The binder covers a patch of small ribosomal subunit protein eS6, from a Candidatus Bathyarchaeota archaeon, that comprises an exposed strand with its neighbouring loops and short helical turns. The binder is a 94-residue minibinder. All structures and binding effects described here are computed, and none is measured.

Target sequence: MPPRLKLNITDSKNRKSEPLLLDGSQAAPFIGLKIGDIVDGSLIGRPGERFKITGGADISGFPMIQGLRGSVKKYMLLDHGKGQKKYPKGYRVKKMVRGEMISEDTAQVNLIKVD

Starting binder: ERELFRGVRGISPGDTLAEIRRRNELFRESEIVAALASEDALRSIGLSESRARRFVSRFGPAAVVVRAELKDRDRFAVLVFRDGRLIAAEILSN

Predicted complex (target, then binder):
Amino acid sequence: MPPRLKLNITDSKNRKSEPLLLDGSQAAPFIGLKIGDIVDGSLIGRPGERFKITGGADISGFPMIQGLRGSVKKYMLLDHGKGQKKYPKGYRVKKMVRGEMISEDTAQVNLIKVD
Amino acid sequence: ERELFRGVRGISPGDTLAEIRRRNELFRESEIVAALASEDALRSIGLSESRARRFVSRFGPAAVVVRAELKDRDRFAVLVFRDGRLIAAEILSN
């Protein structure tokens, strides 16, 4: 069964966010797209609208990072997460992240409506 | 219809979008636009009304079309995928 994909769609002008769950056939056209690409609303049942891919996460929850080519897993130095008192603000730690390209391992994709 | 590729630079029938982008020597590293092959969506990515109609007739409305800018800015490519595999490609002027 093809993997499902959760979209988080944000419309900043109306300050609205909504989830949309795609089944495998609806998710397939997203494979190979990356952060920064444009998705025409025809692909998600919203003809006449356009969306930009702004981020996402893989099935293990690792965030996608723009500029990291492909869909690879890699340790990167990132800012310390919220709630960690051990590290000062701005201190970086190595965290596992995912490349910018959507793959079959991607679980979530963030879209923002664009004009 | 123009003959677009002779297998140079990693674009061949049956390629996936991911494979094309991995080997990319032809397209700008700008945003691409992906859409279903509807007349309205194809017109929005730069096809004329008549060309958009011909694309939908030829490939059907379930095909996925990708617009990618070429490095020379004067042209763009339209890539047509069915079941995730490249079935057609065309270079057009802006």
């Amino acid at each position: 069964m093809p993997p499902r994909l959760k979209l988080n769609i944000t419309d900043s002008k109306n300050r609205k966010s909504e989830p949309l769950l795609l089944d495998g056939s609806q998710a397939a056209p997203f494979i190979g797209l990356k952060i920064g690409d444009i998705v025409d609303g025809s692909l998600i049942g919203r003809p006449g609208e356009r969306f930009k891919i702004t981020g996402g996460a893989d099935i293990s929850g690792f965030p996608m990072i723009q500029g990291l080519r492909g869909s690879v897993k890699k340790y990167m130095l990132l800012d310390h997460g919220k709630g960690q008192k051990k590290y000062p603000k701005g201190y970086r730690v190595k965290k596992m992240v995912r490349g910018e390209m959507i793959s079959e391992d991607t679980a979530q994709v963030n879209l923002i409506k664009v004009d | 219809e123009r003959e677009l590729f002779r297998g140079v630079r990693g674009i061949s029938p049956g390629d996936t979008l991911a494979e094309i982008r991995r080997r990319n020597e032809l397209f700008r590293e700008s945003e691409i636009v992906a859409a279903l092959a509807s007349e309205d969506a194809l017109r929005s990515i730069g096809l004329s009304e008549s060309r958009a109609r011909r694309f939908v007739s030829r490939f059907g409305p379930a095909a996925v079309v990708v617009r990618a800018e070429l490095k020379d800015r004067d042209r763009f490519a339209v890539l047509v995928f069915r079941d995730g595999r490249l079935i057609a490609a065309e270079i057009l002027s802006n």

In the starting model, the binder's first strand pairs with the target's, Ile32 and Ala34 forming backbone hydrogen bonds to target Ile38 and Asp40. The binder's first helix lies against the adjoining loop, where Arg21 hydrogen-bonds to the backbone of target Gly32 and forms a salt bridge with target Asp37.

The first trial changes leucine 17 to methionine, glutamate 31 to asparagine, alanine 35 to lysine and alanine 41 to aspartate, and the variant is predicted to be a severely compromised binder. Met17 no longer reaches target Leu33, Asn31 leaves target Ile38, and Lys35 gives up the contact alanine made with target Asp40. Asp41 makes no lasting contact, perhaps because that same aspartate repels it. No single replacement can be blamed, and all are discarded.

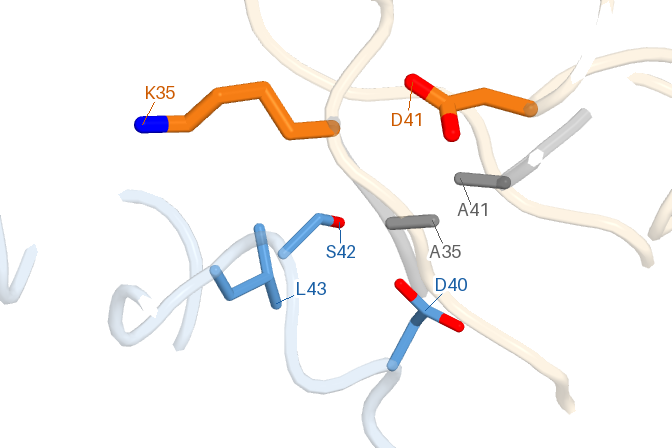
Alanine 35 to lysine and alanine 41 to aspartate near target Asp40, Ser42 and Leu43, with old side chains gray, new ones orange and target residues blue. In every panel, a dashed line is a polar contact in that particular model; only those that persist from model to model count as bonds in the text.

With glutamate 31 to asparagine, alanine 34 to histidine, leucine 36 to tyrosine and valine 64 to tryptophan, the binder is predicted to hold the target far more loosely. His34 loses the backbone bonds to target Ile38 and Asp40, and Tyr36 loses the one to target Ser42. Asn31 again leaves target Ile38, while Trp64 adds contact with target Ala28. The bulky rings may prise the paired strands apart, and the starting design stays.

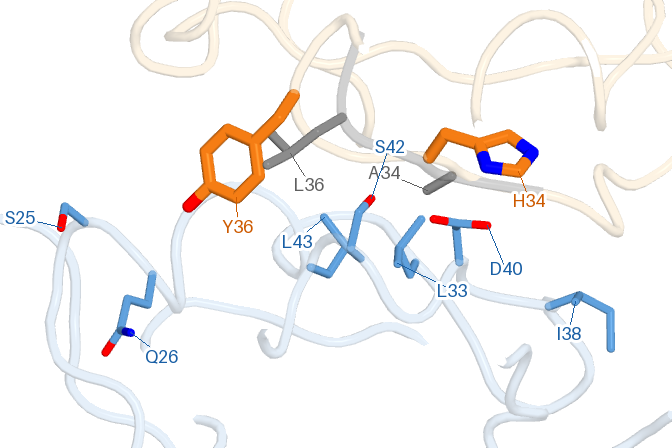
Alanine 34 to histidine and leucine 36 to tyrosine, with target Leu33, Ile38, Asp40, Ser42 and Leu43.

Changing glutamate 29 to arginine should make binding tighter. This position in the binder's second helix loses its salt bridge to target Lys34 and now sits near the similarly charged target Arg69. Binder Arg28 also meets that arginine, and binder Ala18 takes over from Arg21 against target Met101. The charges do not explain the gain, though a shift in how the helices sit might. This becomes the best design so far.

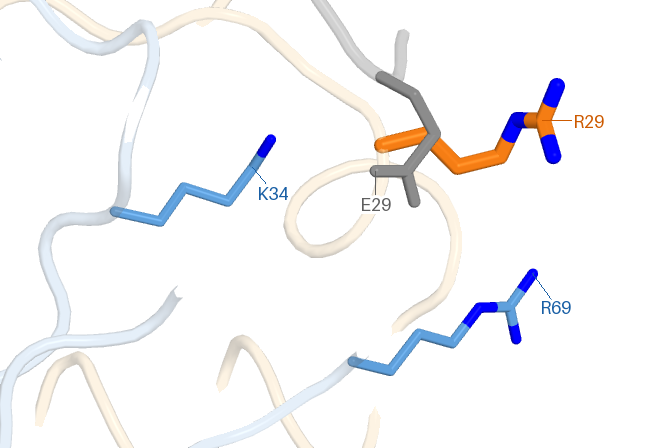
Glutamate 29 to arginine, with target Lys34 and Arg69.

Should glutamate 31 be changed to leucine, predicted recognition of the target continues essentially unaltered. The glutamate in this binder loop only grazes target Asp37, whereas leucine rests against target Gly36. Neighbouring Ile32 loses its packing against target Leu33 and Asp37, which may cancel any benefit. The replacement is not kept.

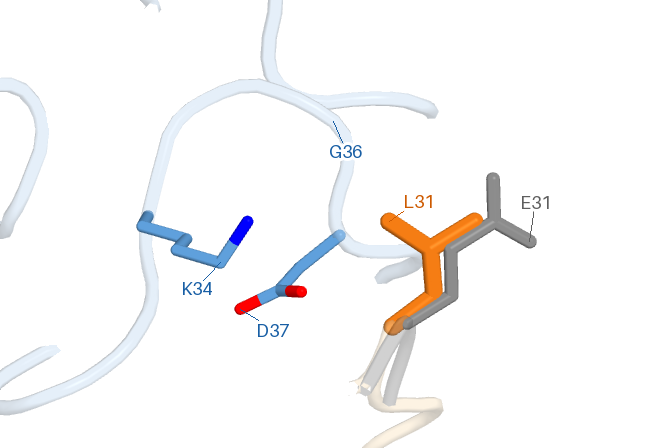
Glutamate 31 to leucine, with target Lys34, Gly36 and Asp37.

Alanine 18 to leucine together with arginine 21 to glutamate is predicted to reduce affinity sharply. The variant cannot be placed reliably on the target, so its contacts are unknown. Glutamate could neither donate arginine's hydrogen bond to target Gly32 nor pair with target Asp37, and leucine needs more room beside target Met101. Either could matter, and both are dropped.

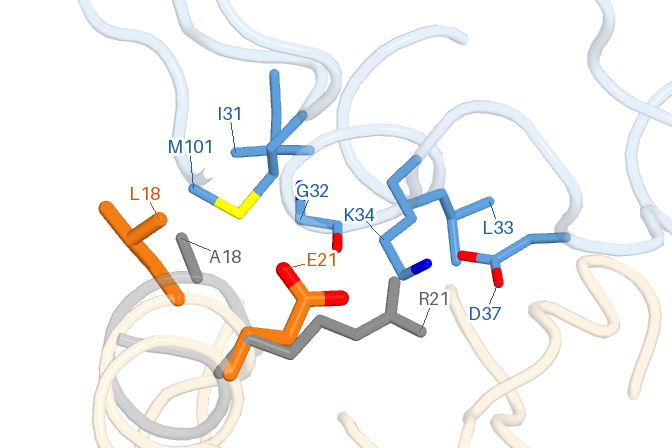
Arginine 21 to glutamate and alanine 18 to leucine, laid onto the earlier design's pose, with target Gly32, Lys34, Asp37 and Met101.

The variant carrying arginine 28 to glutamine and isoleucine 32 to aspartate behaves in the model as a much poorer binder. Gln28 lets go of target Arg69. Asp32 keeps its backbone bonds but trades isoleucine's packing against target Leu33 and Asp37 for a negative charge beside that aspartate. Repulsion and lost nonpolar contact are plausible causes, and neither replacement is retained.

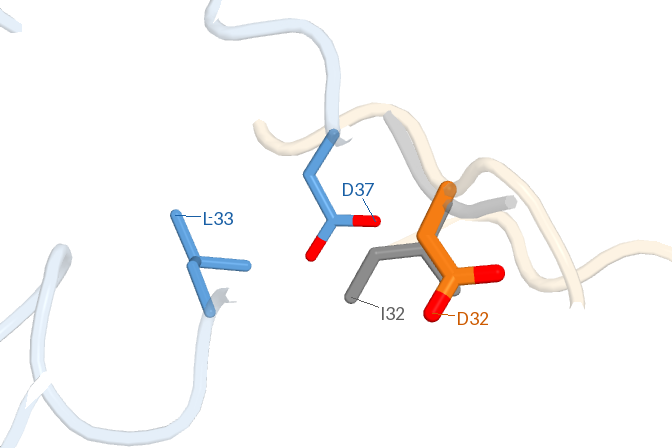
Isoleucine 32 to aspartate, with target Leu33 and Asp37.

Given alanine 18 to isoleucine and arginine 21 to tyrosine, the binder is expected to bind far more weakly. Again no trustworthy placement emerges. Tyrosine lacks the charge that pairs Arg21 with target Asp37, but position 18 also grows beside target Met101, so this trial cannot separate the two effects. The best design so far stands.

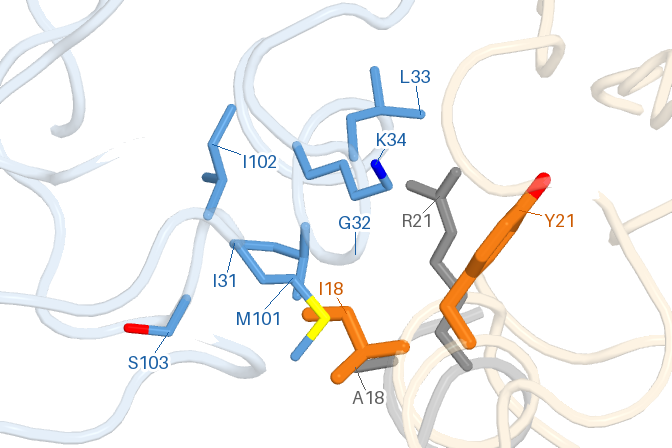
Arginine 21 to tyrosine and alanine 18 to isoleucine, laid onto the earlier design's pose, with target Gly32, Lys34 and Met101.

Introducing glutamate 31 to serine and valine 33 to serine should strengthen binding. Ser31 only brushes target Gly36 and Asp37, and Ser33 has less contact with target Ile38 than valine did. Elsewhere, binder Glu25 gains a salt bridge to target Arg69 and binder Arg21 returns to target Met101. The benefit may therefore be indirect, or may come partly from removing an acid near target Asp37. Both serines are carried forward.

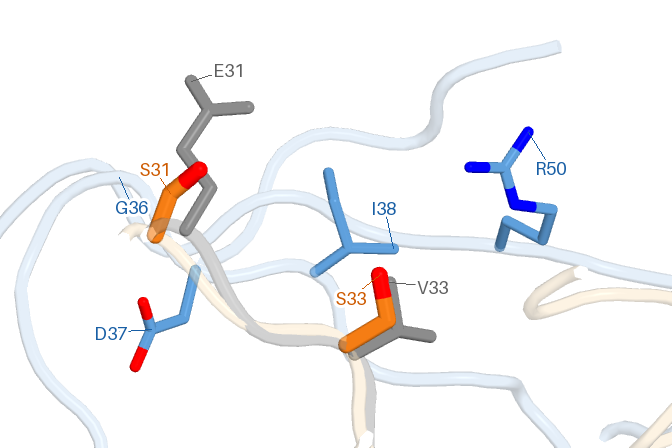
Glutamate 31 to serine and valine 33 to serine, with target Gly36, Asp37 and Ile38.

If the next trial's replacements are made, arginine 28 to alanine, arginine 29 to glutamate, serine 30 to alanine and alanine 34 to isoleucine, recognition is predicted to improve. Ala28 still lies against target Arg69 without the opposing positive charge, and the restored Glu29 now forms a salt bridge with it. Ala30, like serine, is marginal to the interface. Ile34 preserves the strand pairing and extends its nonpolar contact from target Leu33 to Val39 and Leu43, although binder Leu17 and Val64 lose contacts. Better charge matching and fuller packing may both contribute, and the whole set enters the best design so far.

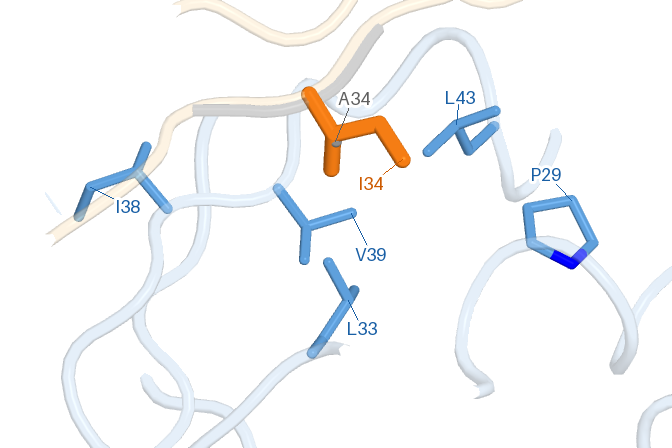
Alanine 34 to isoleucine, with target Leu33, Ile38, Val39 and Leu43.

Isoleucine 32 to valine with aspartate 40 to alanine is computed to be neutral for affinity. The shorter Val32 keeps the backbone bonds but no longer reaches target Leu33, and binder position 40 stays clear of the target in either form. Binder Glu29 also loses its salt bridge, suggesting that this bond is dispensable. Neither replacement is adopted.

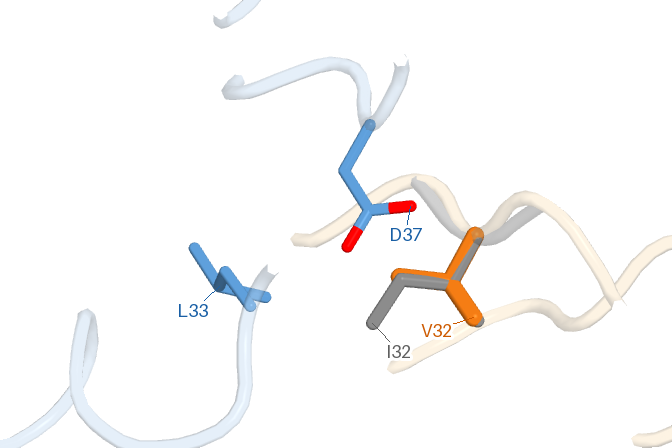
Isoleucine 32 to valine, with target Leu33 and Asp37.

The variant with alanine 18 to isoleucine alone is modelled as roughly equivalent to the best design so far. Isoleucine spreads the contact from target Met101 to Ile31, Gly32 and Ser103, while binder Ala28 leaves target Arg69. The extra contact brings no clear gain and is not kept. Its tolerance here suggests that losing Arg21 drove the earlier setback with tyrosine, although the binder has changed since.

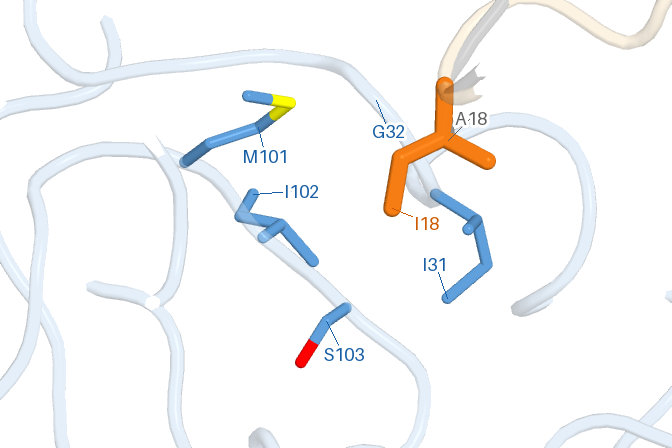
Alanine 18 to isoleucine, with target Ile31, Gly32, Met101 and Ser103.

With arginine 21 to alanine, glutamate 29 to asparagine, alanine 35 to valine and leucine 36 to arginine, the binder is predicted to bind more loosely. Ala21 is too short to maintain the bonds to target Gly32 and Asp37, and Asn29 offers target Arg69 a hydrogen bond in place of a salt bridge. Val35 and Arg36 preserve their predecessors' contacts. The loss of Arg21 is the likeliest cause, though it is not isolated, and the set is discarded.

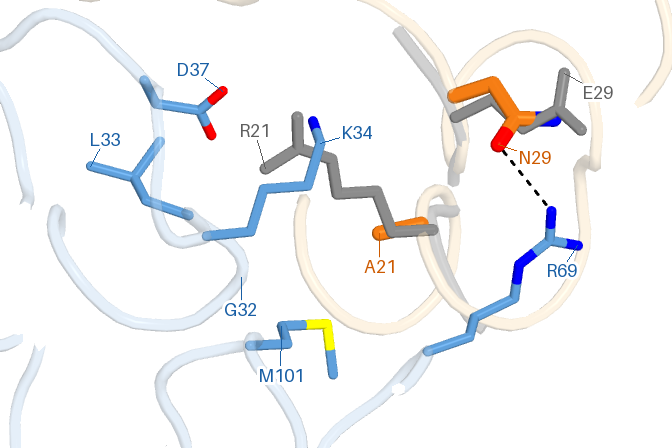
Arginine 21 to alanine and glutamate 29 to asparagine, with target Gly32, Asp37 and Arg69.

Changing isoleucine 32 to tyrosine should make little difference to binding. Tyr32 retains the backbone bonds and lies against target Asp37. It loses target Leu33, but binder Leu17 regains that contact, perhaps compensating. Isoleucine stays.

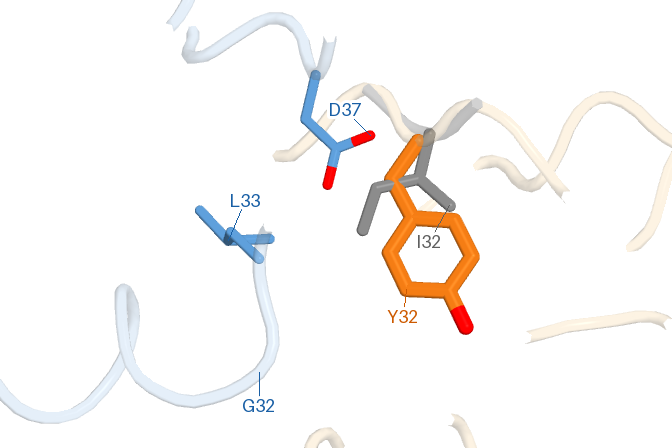
Isoleucine 32 to tyrosine, with target Gly32, Leu33 and Asp37.

Should isoleucine 32 go to phenylalanine and leucine 36 to arginine, recognition is expected to remain about the same. Phe32 reproduces isoleucine's contacts, including target Leu33. Arg36 keeps the backbone bond to target Ser42 and still rests on target Leu43, presumably through the nonpolar part of its side chain. Neither is carried forward.

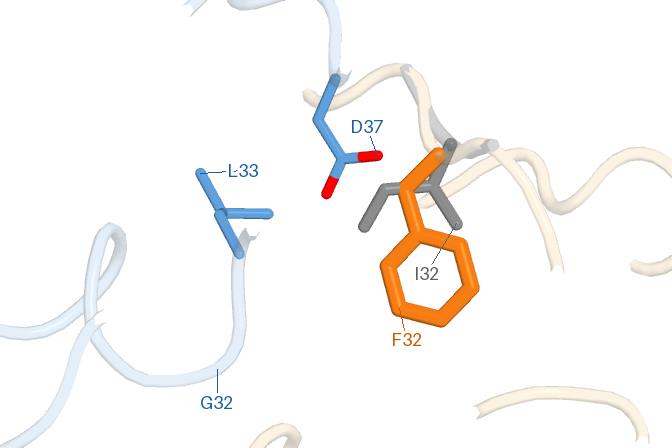
Isoleucine 32 to phenylalanine, with target Gly32, Leu33 and Asp37.

Isoleucine 32 to asparagine with alanine 41 to lysine is predicted to lower affinity greatly. Asn32 keeps the backbone bonds and loses target Leu33, but so do the tolerated valine and tyrosine, which points to its small, polar side chain or to the other replacement. Lys41 loses alanine's light contact with target Asp40 and Ser42, and binder Ser44 loses its hydrogen bond to that aspartate. Both replacements are dropped.

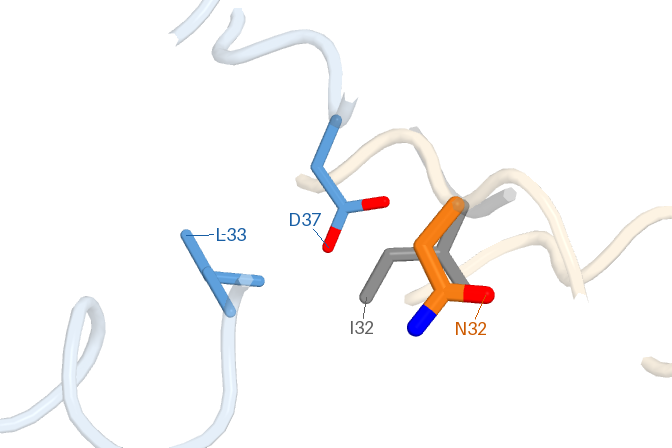
Isoleucine 32 to asparagine, with target Leu33 and Asp37.

The variant combining arginine 22 to proline, glutamate 29 to glutamine, isoleucine 34 to leucine and leucine 36 to isoleucine is predicted to be a weaker binder. Pro22 largely withdraws from target Met101 and may distort the first helix. Gln29 cannot form the salt bridge to target Arg69, Leu34 misses target Val39, and Ile36 loses the backbone bond to target Ser42. These losses may add up, and none of the replacements is kept.

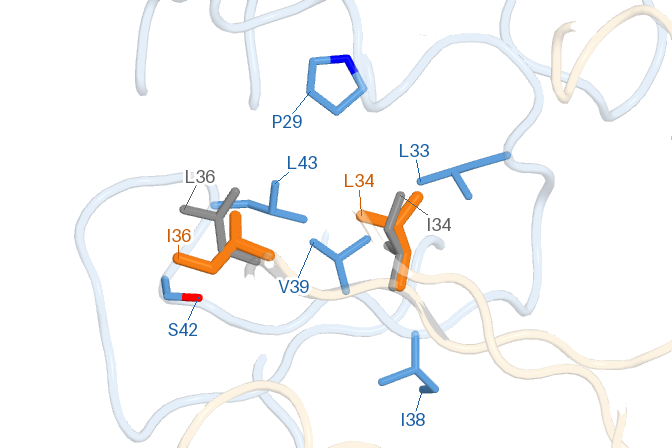
Isoleucine 34 to leucine and leucine 36 to isoleucine, with target Leu33, Val39, Ser42 and Leu43.

The best design overall comes from the ninth trial, and is predicted to bind far better than the start, with a confidently modelled interface. It differs from the start at Ala28, Ala30, Ser31, Ser33 and Ile34.

Final binder: ERELFRGVRGISPGDTLAEIRRRNELFAEASISIALASEDALRSIGLSESRARRFVSRFGPAAVVVRAELKDRDRFAVLVFRDGRLIAAEILSN

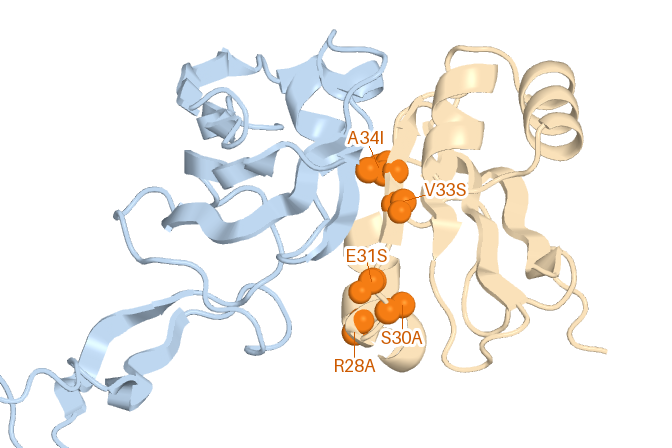
The whole final complex, with the target pale blue, the binder pale orange and side chains that differ from the start as orange spheres.

Against this target, the predictions favor a binder strand that pairs with target Ile38 and Asp40 and continues to a backbone bond with target Ser42. Binder position 32 suits a hydrophobic or aromatic side chain, position 34 suits isoleucine reaching target Leu33, Val39 and Leu43, and position 36 accepts leucine or arginine. On the first helix they favor Arg21, bonded to target Gly32 and Asp37, with alanine or isoleucine at position 18. Serines at binder positions 31 and 33 do well together. Ala28 and Glu29 suit target Arg69, although arginine at 29 also fares well in an earlier setting, so that charge pairing appears optional.

The predictions disfavor variants that remove binder Arg21, put aspartate or asparagine at position 32, place a charge at position 41, or break the strand's backbone bonds, as occurs with His34 and with Tyr36 or Ile36. Each of these appears only alongside other replacements, so its individual cost remains an inference.